# Mutating an antibody Fv against an Endozoicomonas HPt domain-containing protein

Target, an HPt domain-containing protein from Endozoicomonas (possibly one domain of it): MLDLTNLQQITDGNRAMLNSLLSEFVRTTDSDLKDLANAVSSQQKDLITRLSHRIKGAASIVGASELAELTGELETKGKQAHPDDSSELLNKIIDCYNDVSKEIDLYK

Starting Fv: VH: EVQLVESGGGLVQPGGSLRLSCAASGFTIKDYAIHWVRQAPGKGLEWVAATSLSRGRTTYADSVKGRFTISADTSKNTAYLQMNSLRAEDTAVYYCARGTTSPPDTFHYWGQGTLVTVSS VL: DIQMTQSPSSLSASVGDRVTITCRASQSIGILLAWYQQKPGKAPKLLIYSFFILGSGVPSRFSGSRSGTDFTLTISSLQPEDFATYYCQQSISGVTFGQGTKVEIK

Co-folded model of the target and the binder:
């Protein structure tokens, strides 16, 4: 689920710095997912696109590739005229994030 | 409309037995986990037991394990809680609640509860 | 095996107040925390699941957040119908409820 190779290289093996980056990822992604859930429920396409893109970028940096893929899919749906199952895809994103969050908790 | 209706509560002596029913409507009980949660007078919520026919699982709180049995009858769309060897501390309102089709279990629907009093 | 500790046990507040209730898990539960509201003589009602998602028909004045294993329910502007007891629940390992927080009118 989580591949920390990139963060370990960036931090040069500094465990405290790595944990700080993971904590920041969790803090910002918790907030972005809350906003994304609200945007999906109110069908705000531009906000869905921007929030999905932001989460995708953060997920890529920490090595959460499945989360990055799912948020990339939702970003694409936000650009469509009729984003027809954003709620189902959002649920998959939340389930994936739960797994990522548990993995981070175990690591730290 | 999803509804859960508990029945079978009443007064029973310590050591006695009672069977609670949770009649479901608006959904098929086979597709969801059914949970029992109890609340002693003036106290908080305590999870008791769960059954999931789709997952083939039945689980119990340690406080009731060996004394209570949860089951379901799909032909009646009803779950049951068989309570044996009852004690005064089992006195509570017993709610049934519908979990989800997959974890995590959160309880979007609750019954109104049925009171069980265990007293001499 | 997971203990859920709520604080405070009770609080008094006025209509319009911002209210916060905290629930601490004894170990990591990821995002798997729910909040329930219960009024006297009634069954609990789901407010929030996955710590931040509002249940159906729940007003936006309710919100959830977390920091590590500490979870917070916030009511941004308390309304008369919000005087109730609130429970948190984890479901990662069995089902465990917090002890409850009673919100009373001042």
């Amino acid at each position: 689920m989580l591949d920390l190779t990139n963060l370990q290289q960036i931090t040069d093996g500094n465990r405290a710095m790595l944990n700080s980056l993971l904590s920041e990822f969790v803090r910002t992604t918790d907030s972005d997912l809350k906003d994304l859930a609200n945007a999906v429920s109110s069908q705000q396409k531009d906000l869905i696109t921007r929030l999905s893109h932001r989460i995708k970028g953060a997920a890529s940096i920490v090595g959460a590739s499945e989360l990055a893929e799912l948020t990339g899919e939702l970003e694409t749906k936000g650009k469509q005229a009729h984003p027809d199952d954003s709620s189902e895809l959002l649920n998959k994103i939340i389930d994936c994030y739960n797994d990522v969050s548990k993995e981070i908790d175990l690591y730290k | 409309e999803v509804q859960l209706v508990e029945s079978g509560g009443g007064l029973v002596q310590p050591g006695g037995s009672l069977r609670l029913s949770c009649a479901a409507s608006g959904f098929t009980i086979k597709d969801y986990a059914i949970h029992w949660v109890r609340q002693a007078p003036g106290k908080g919520l305590e999870w008791v037991a769960a059954t999931s026919l789709s997952r083939g699982r039945t689980t119990y709180a340690d406080s009731v394990k060996g004394r209570f049995t949860i089951s379901a009858d799909t032909s009646k769309n009803t779950a049951y809680l068989q309570m044996n060897s009852l004690r005064a501390e089992d006195t509570a309102v017993y709610y049934c609640a519908r979990g989800t089709t997959s974890p995590p279990d959160t309880f979007h629907y609750w019954g109104q509860g049925t009171l069980v009093t265990v007293s001499s | 095996d997971i203990q859920m500790t709520q604080s405070p046990s009770s609080l008094s507040a006025s209509v319009g107040d911002r209210v916060t209730i905290t629930c601490r898990a004894s170990q990591s539960i990821g995002i798997l925390l729910a909040w329930y509201q219960q009024k006297p003589g009634k069954a609990p009602k789901l407010l929030i699941y996955s710590f931040f998602i509002l249940g159906s028909g729940v007003p936006s004045r309710f919100s959830g957040s977390r920091s590590g294993t500490d979870f917070t329910l916030t009511i941004s502007s308390l309304q008369p119908e919000d005087f109730a007891t609130y429970y948190c629940q984890q479901s990662i390992s069995g089902v465990t409820f917090g002890q409850g927080t009673k919100v009373e009118i001042k």

The site is a helical surface with two stretches, target Val26 to Asn38 and target Asn91 to Asp105. Its hydrophobic residues, including Leu33, Ile94 and Tyr97, lie among charged and polar ones such as Asp30, Asn98 and Lys102. The starting Fv meets it with all three VL loops and with framework residue VL Arg66, which forms a salt bridge to target Asp30.

Antibody residues are marked VH or VL and numbered sequentially along each chain. All structures and mutation effects come from structure prediction, not from measurement. Each variant is made from, and compared with, the parent sequence, meaning the best design at that point.

## VL CDR1 and target Asn98

VL L32A is predicted to be helpful and becomes the parent sequence. VL Leu32 rests against target Asn98, whereas alanine only grazes it, and VL Phe52 loses its contact with target Ile94. Fewer contacts do not explain a gain, though a smaller side chain may let the loop settle more easily beside the polar asparagine.

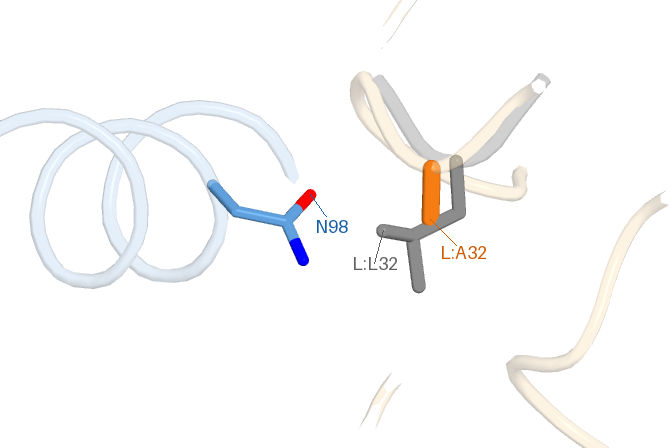
VL L32A beside target Asn98, with the old side chain in gray, the new one in orange and the target in blue. The close-ups each come from a single predicted structure, whose polar contacts are dashed; the text counts only contacts that most of the models share.

With VL I31H/A32Q, predicted binding is sharply reduced, and the parent sequence stands. VL Ile31 lies against target Tyr97 and Asn98 and makes a backbone hydrogen bond to the latter. The variant cannot be placed reliably, so its contacts are unknown. A polar ring at VL 31 or renewed bulk at VL 32 could each disturb this close approach.

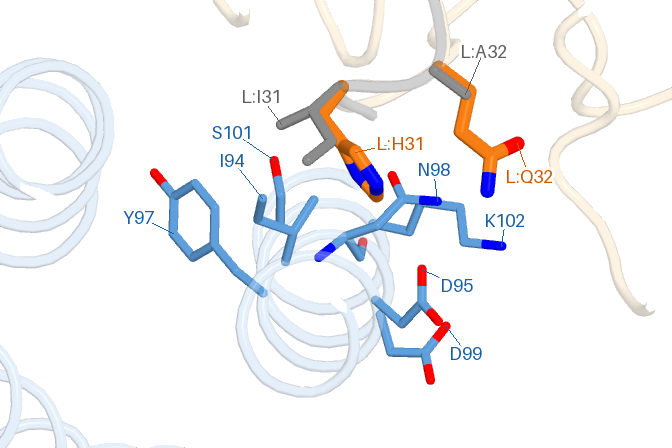
VL I31H/A32Q laid onto the parent's pose, near target Ile94, Tyr97, Asn98 and Lys102.

## VL CDR3 and the VH loops

VH I34M with VL I92D is strongly favored by the calculation, and both mutations enter the parent sequence. VL Ile92, in CDR3, simply leans on target Lys102, while aspartate forms a salt bridge with it. VH 34, in CDR1, has no consistent target contact as either residue. Pairing the lysine's positive charge is the likelier source of the gain, although this variant alone cannot separate the two mutations.

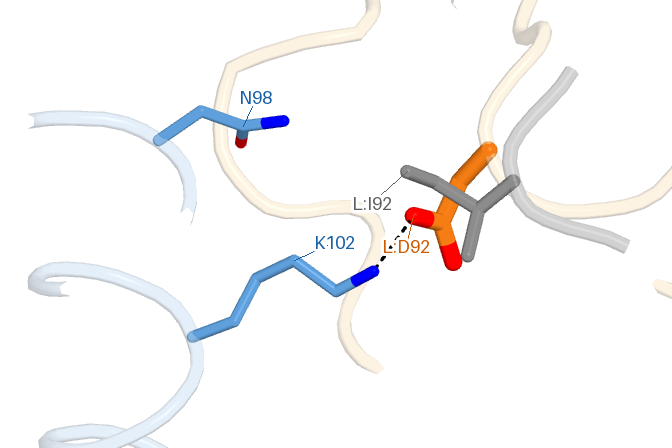
VL I92D with target Asn98 and Lys102.

VH T58I leaves predicted binding essentially unchanged and is not kept. Neither threonine nor isoleucine engages the target from this CDR2 position, so the added hydrophobic surface has no evident partner.

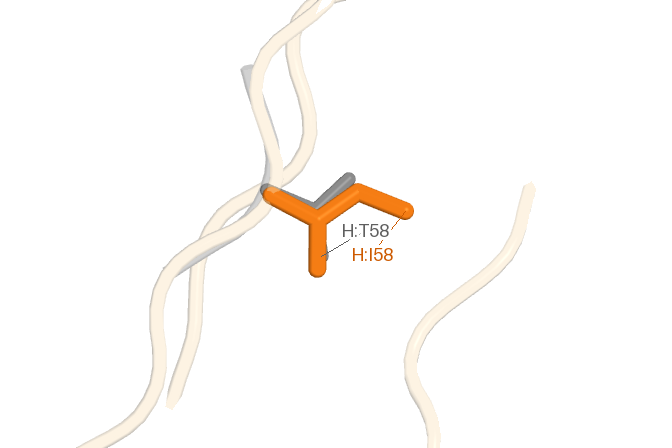
VH T58I, with no target residue near enough to draw.

VH M34I with VL V95T is predicted to be harmless, but brings no gain and is set aside. Neither VH 34 nor VL 95, in CDR3, holds a contact with the target before or after. Restoring VH Ile34 at no apparent cost supports VL Asp92 as the source of the earlier improvement.

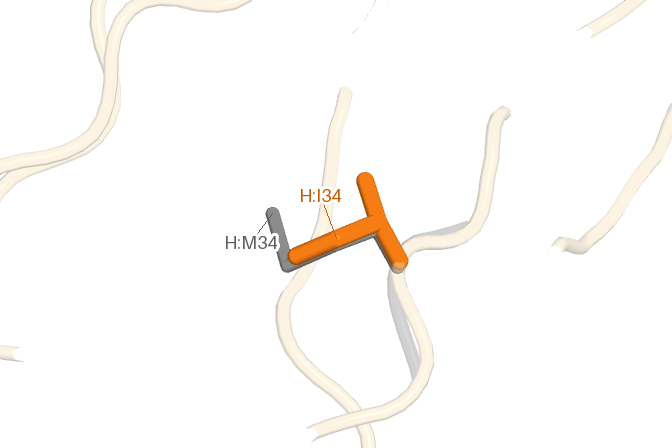
VH M34I, with no target residue within drawing range.

## The VL contact loops and VH CDR1

The predicted effect of VL S28G/I31E is strongly negative, and neither mutation is kept. In the parent, VL Ser28 hydrogen-bonds to target Asp105, and VL Ile31 sits against target Ile94, Tyr97 and Asn98. No dependable arrangement emerges for the variant. Glycine removes the hydrogen-bonding hydroxyl, and glutamate brings a negative charge to a partly hydrophobic patch near target Asp30. Either could be responsible.

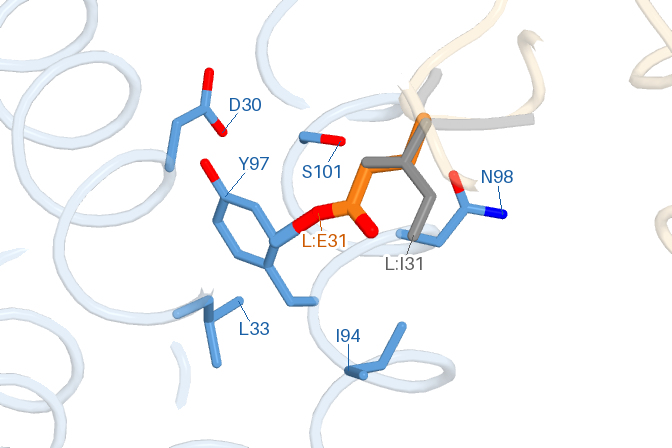
VL I31E among target Asp30, Leu33, Ile94, Tyr97 and Asn98.

VL F52Y/D92F is heavily disfavored by the calculation and is dropped. VL Phe52, in CDR2, covers target Leu33, Lys34 and Ile94 in the parent, but the variant's placement is too uncertain to read contacts from. Phenylalanine at VL 92 cannot form the salt bridge to target Lys102, and tyrosine at VL 52 adds a hydroxyl that may be costly to bury. Their shares of the loss are unresolved.

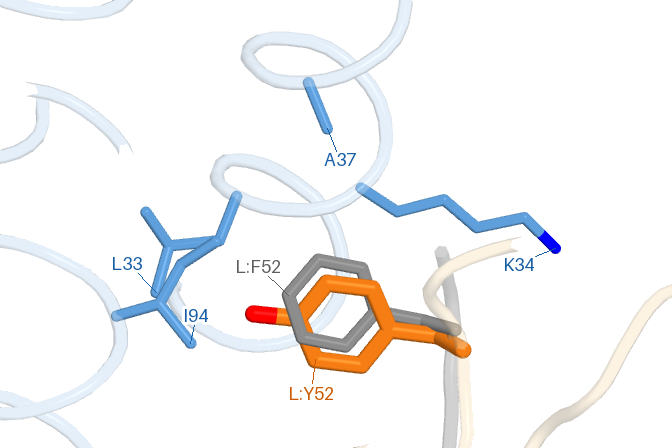
VL F52Y with target Leu33, Lys34, Ala37 and Ile94.

VH K30S makes little difference to predicted binding, so the parent sequence stays. This CDR1 position makes no lasting contact as lysine or serine, and its charge appears unimportant to the interface.

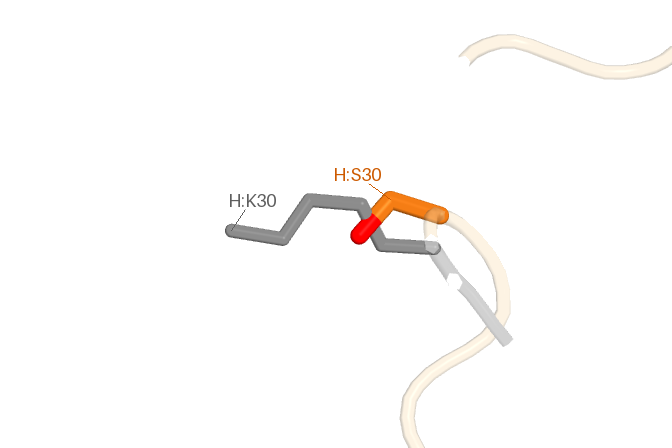
VH K30S, with no target residue close enough to appear.

## VL CDR2 and its neighboring loops

VL F52L/D92E is predicted to be harmful and is not carried forward. VL Glu92 preserves the salt bridge to target Lys102. VL Leu52 still meets target Leu33 and Lys34 but trades Ile94 for Asp30, while VL Ile53 picks up target Ala37. With the charge pair intact, the more plausible cost is that a branched leucine covers this helical surface less well than a broad aromatic ring.

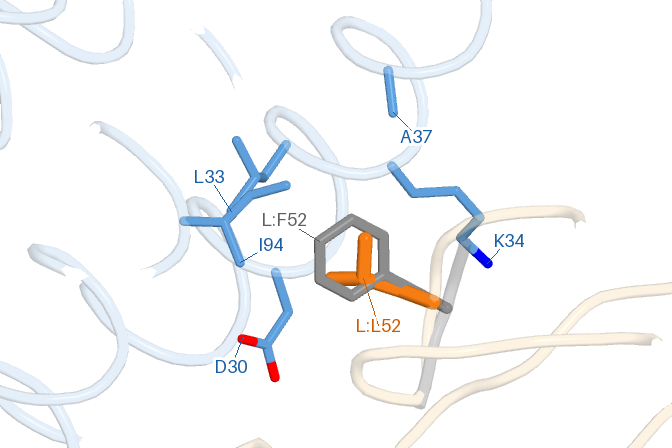
VL F52L facing target Asp30, Leu33, Lys34, Ala37 and Ile94.

For VL I29M/F52L, predicted binding is again reduced, and the parent sequence is retained. VL Leu52 makes the same exchange of contacts. VL 29, in CDR1, goes from brushing target Asn98 to brushing target Asp105, and packing is lost between VL Ser28 and target Asp105 and between VL Ile31 and target Tyr97. Two losses sharing F52L point toward phenylalanine at VL 52, although methionine may also unsettle CDR1.

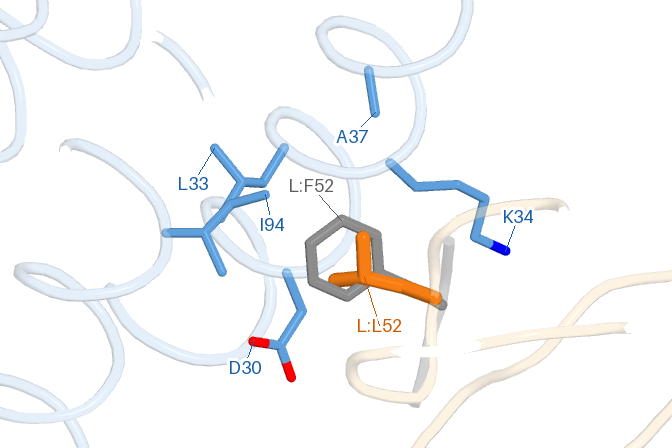
VL F52L in the I29M/F52L variant, with target Asp30, Leu33, Lys34 and Ile94.

The calculation strongly disfavors VL S28H/F51Y, which is discarded. VL His28 still touches target Asp105 but lacks serine's hydrogen bond. In CDR2, VL Tyr51 keeps phenylalanine's contact with target Asp30 and adds a hydrogen bond to it. Elsewhere, VH Ser102 gains hydrogen bonds to target Asn91 and VH Pro104 reaches target Asp95, while VL Ile31 loses target Ile94. The new contacts evidently do not compensate. Loss of the serine's bond may matter, but the contacts do not clearly account for so large a drop.

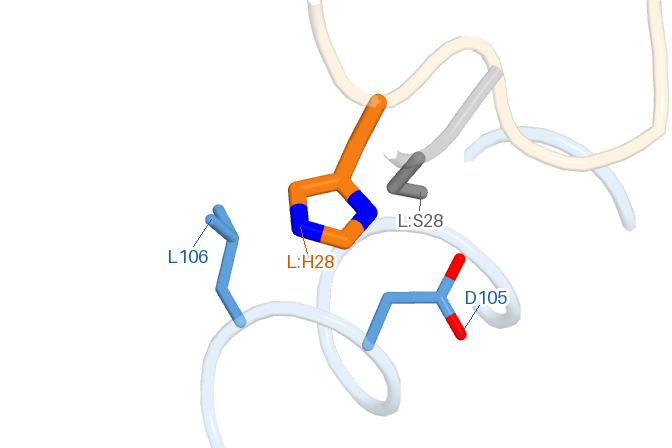
VL S28H beside target Asp105 and Leu106.

VL I31L/D92E is predicted to be about neutral and does not replace the parent sequence. VL Leu31 gives up target Ile94 but retains Tyr97, Asn98 and the backbone hydrogen bond. VL Glu92 lies along target Lys102 and keeps the salt bridge. Both positions seem to tolerate a new shape if the chemistry is conserved, which further implicates leucine in the VL F52L/D92E result.

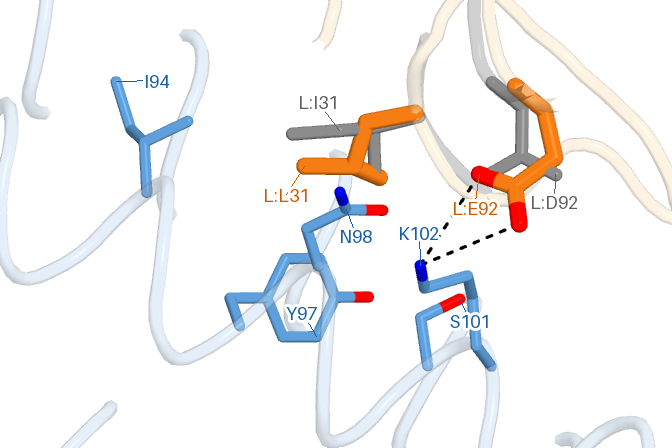
VL I31L/D92E with target Ile94, Tyr97, Asn98, Ser101 and Lys102.

## VH CDR3 and the VL loops along the Asn91–Asp105 helix

With VH P103R and VL F51A, predicted binding is greatly improved, and both join the parent sequence. VH Pro103, in CDR3, has no stable contact. Arginine there forms a salt bridge with target Asp95, hydrogen-bonds to the backbone of target Asn91 and lies across target Ile94. VL Ala51 gives up the contact with target Asp30, which VL Phe52 now touches. VH Ser102 settles against target Asn91 and VL Ile53 against target Ala37, while VL Ile31 leaves target Ile94.

Arginine appears well suited here, with an aliphatic stem for the hydrophobic residue and a charged tip for the adjacent acid. Removing the ring at VL 51 may also help CDR2 seat, so the credit belongs to the pair.

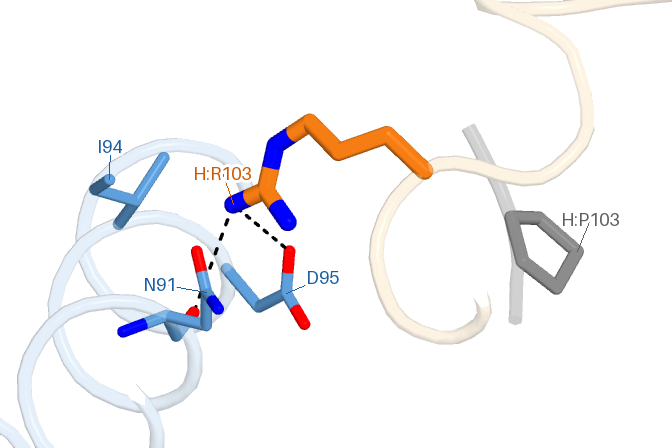
VH P103R with target Asn91, Ile94 and Asp95, the previous binder laid onto the new pose.

VL G30Q/I53Y has a large negative predicted effect and is not adopted. VL Gly30, in CDR1, only skims the helix, whereas glutamine presses on target Ser101, Lys102 and Asp105 and hydrogen-bonds to the last. VL Tyr53 adds target Leu33 to isoleucine's contacts with Ala37 and Ile94, and VL Gly64 gains a backbone hydrogen bond to target Lys34. However, VH Ser102, VH Arg103 and VL Ser28 lose their packing against target Asn91, Ile94 and Asp105, respectively. The larger side chains may prop the Fv away from its established contacts.

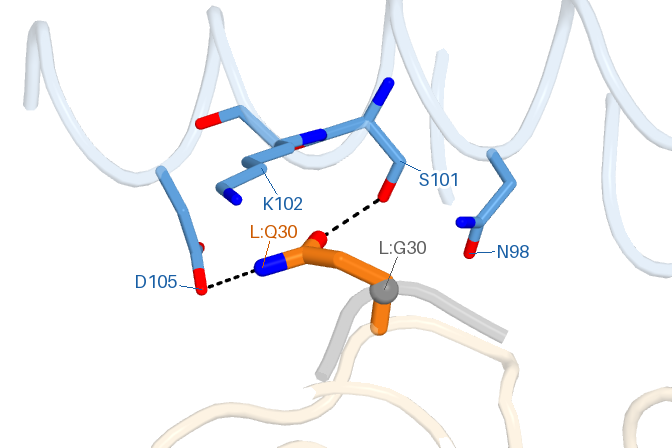
VL G30Q with target Asn98, Ser101, Lys102 and Asp105.

VH R103Q with VL I31R is predicted to be very harmful, leaving the parent sequence in place. The prediction yields no trustworthy complex. Glutamine cannot reproduce the salt bridge from VH Arg103 to target Asp95, and arginine at VL 31 puts a long, charged side chain where isoleucine fits against target Tyr97 and Asn98. Either loss could be decisive.

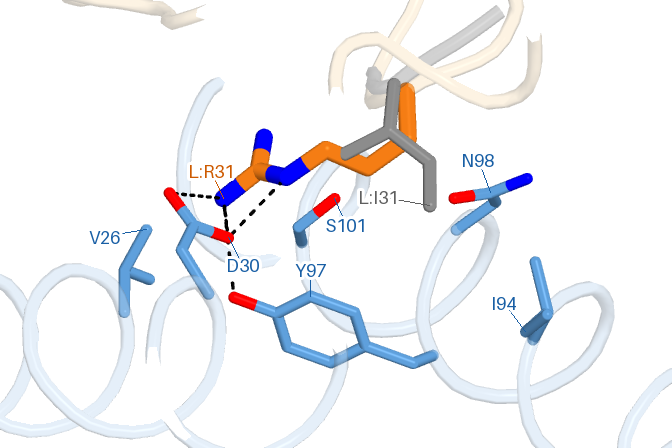
VL I31R among target Val26, Asp30, Ile94, Tyr97 and Asn98.

VL G30N/A32T sharply reduces predicted binding and is not kept. Unlike glycine, VL Asn30 bears directly on target Lys102 and hydrogen-bonds to its backbone. VL Thr32, like alanine, only grazes target Asn98. VL Gly64 gains a backbone hydrogen bond to target Lys34, and VL Arg66 gains packing against target Asp30. Meanwhile VH Ser102, VL Ser28 and VL Asp92 lose packing against target Asn91, Asp105 and Lys102, respectively. The resemblance to VL G30Q/I53Y suggests that a side chain at VL 30 shifts the interface, though neither variant isolates it.

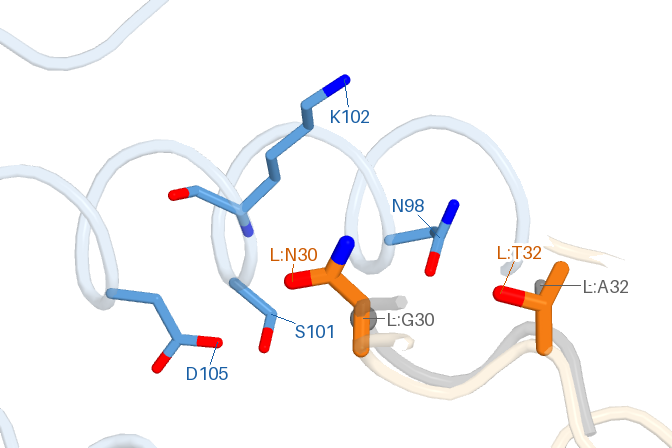
VL G30N/A32T with target Asn98, Ser101, Lys102 and Asp105.

## The whole interface

The best design carries VH I34M/P103R and VL L32A/F51A/I92D. Its predicted binding is far better than that of the starting Fv, and its interface is modelled with confidence.

Final Fv: VH: EVQLVESGGGLVQPGGSLRLSCAASGFTIKDYAMHWVRQAPGKGLEWVAATSLSRGRTTYADSVKGRFTISADTSKNTAYLQMNSLRAEDTAVYYCARGTTSRPDTFHYWGQGTLVTVSS VL: DIQMTQSPSSLSASVGDRVTITCRASQSIGIALAWYQQKPGKAPKLLIYSAFILGSGVPSRFSGSRSGTDFTLTISSLQPEDFATYYCQQSDSGVTFGQGTKVEIK

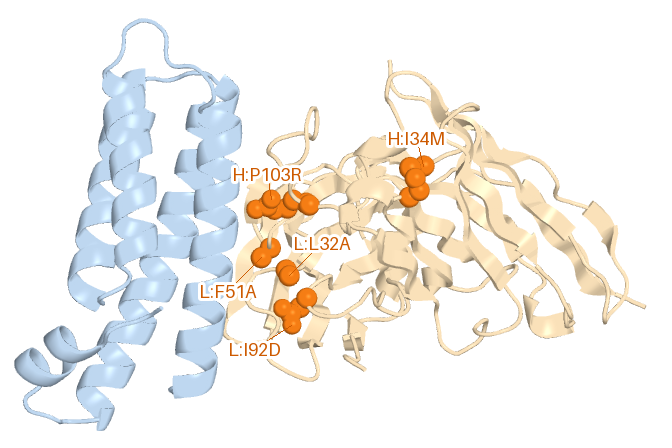
The final complex, with the target in pale blue, the Fv in pale orange and side chains that differ from the start as orange spheres.

The predictions favor a hydrophobic center bordered by complementary charges. At the center, they favor isoleucine or leucine at VL 31 against target Tyr97 and Asn98, and phenylalanine at VL 52 over target Leu33 and Lys34, with VL Ile53 covering target Ala37 and Ile94. At the border, they favor an acid at VL 92 for target Lys102, and arginine at VH 103 for target Asp95, tested together with alanine at VL 51. The best design also keeps the salt bridge from VL Arg66 to target Asp30, a position never varied, and has hydrogen bonds from VL Ser28 to target Asp105 and from VH Ser102 to target Asn91.

Where VL CDR1 runs close to the helix, small residues are preferred: serine at 28, glycine at 30 and alanine at 32. The calculation disfavors variants with more bulk at those positions, a polar or charged residue at VL 31, or a replacement for VL Phe52, although most of this evidence comes from paired mutations. Mutations away from the contact surface have little predicted effect, and an added hydrogen bond is no sign of improvement when established contacts are lost with it.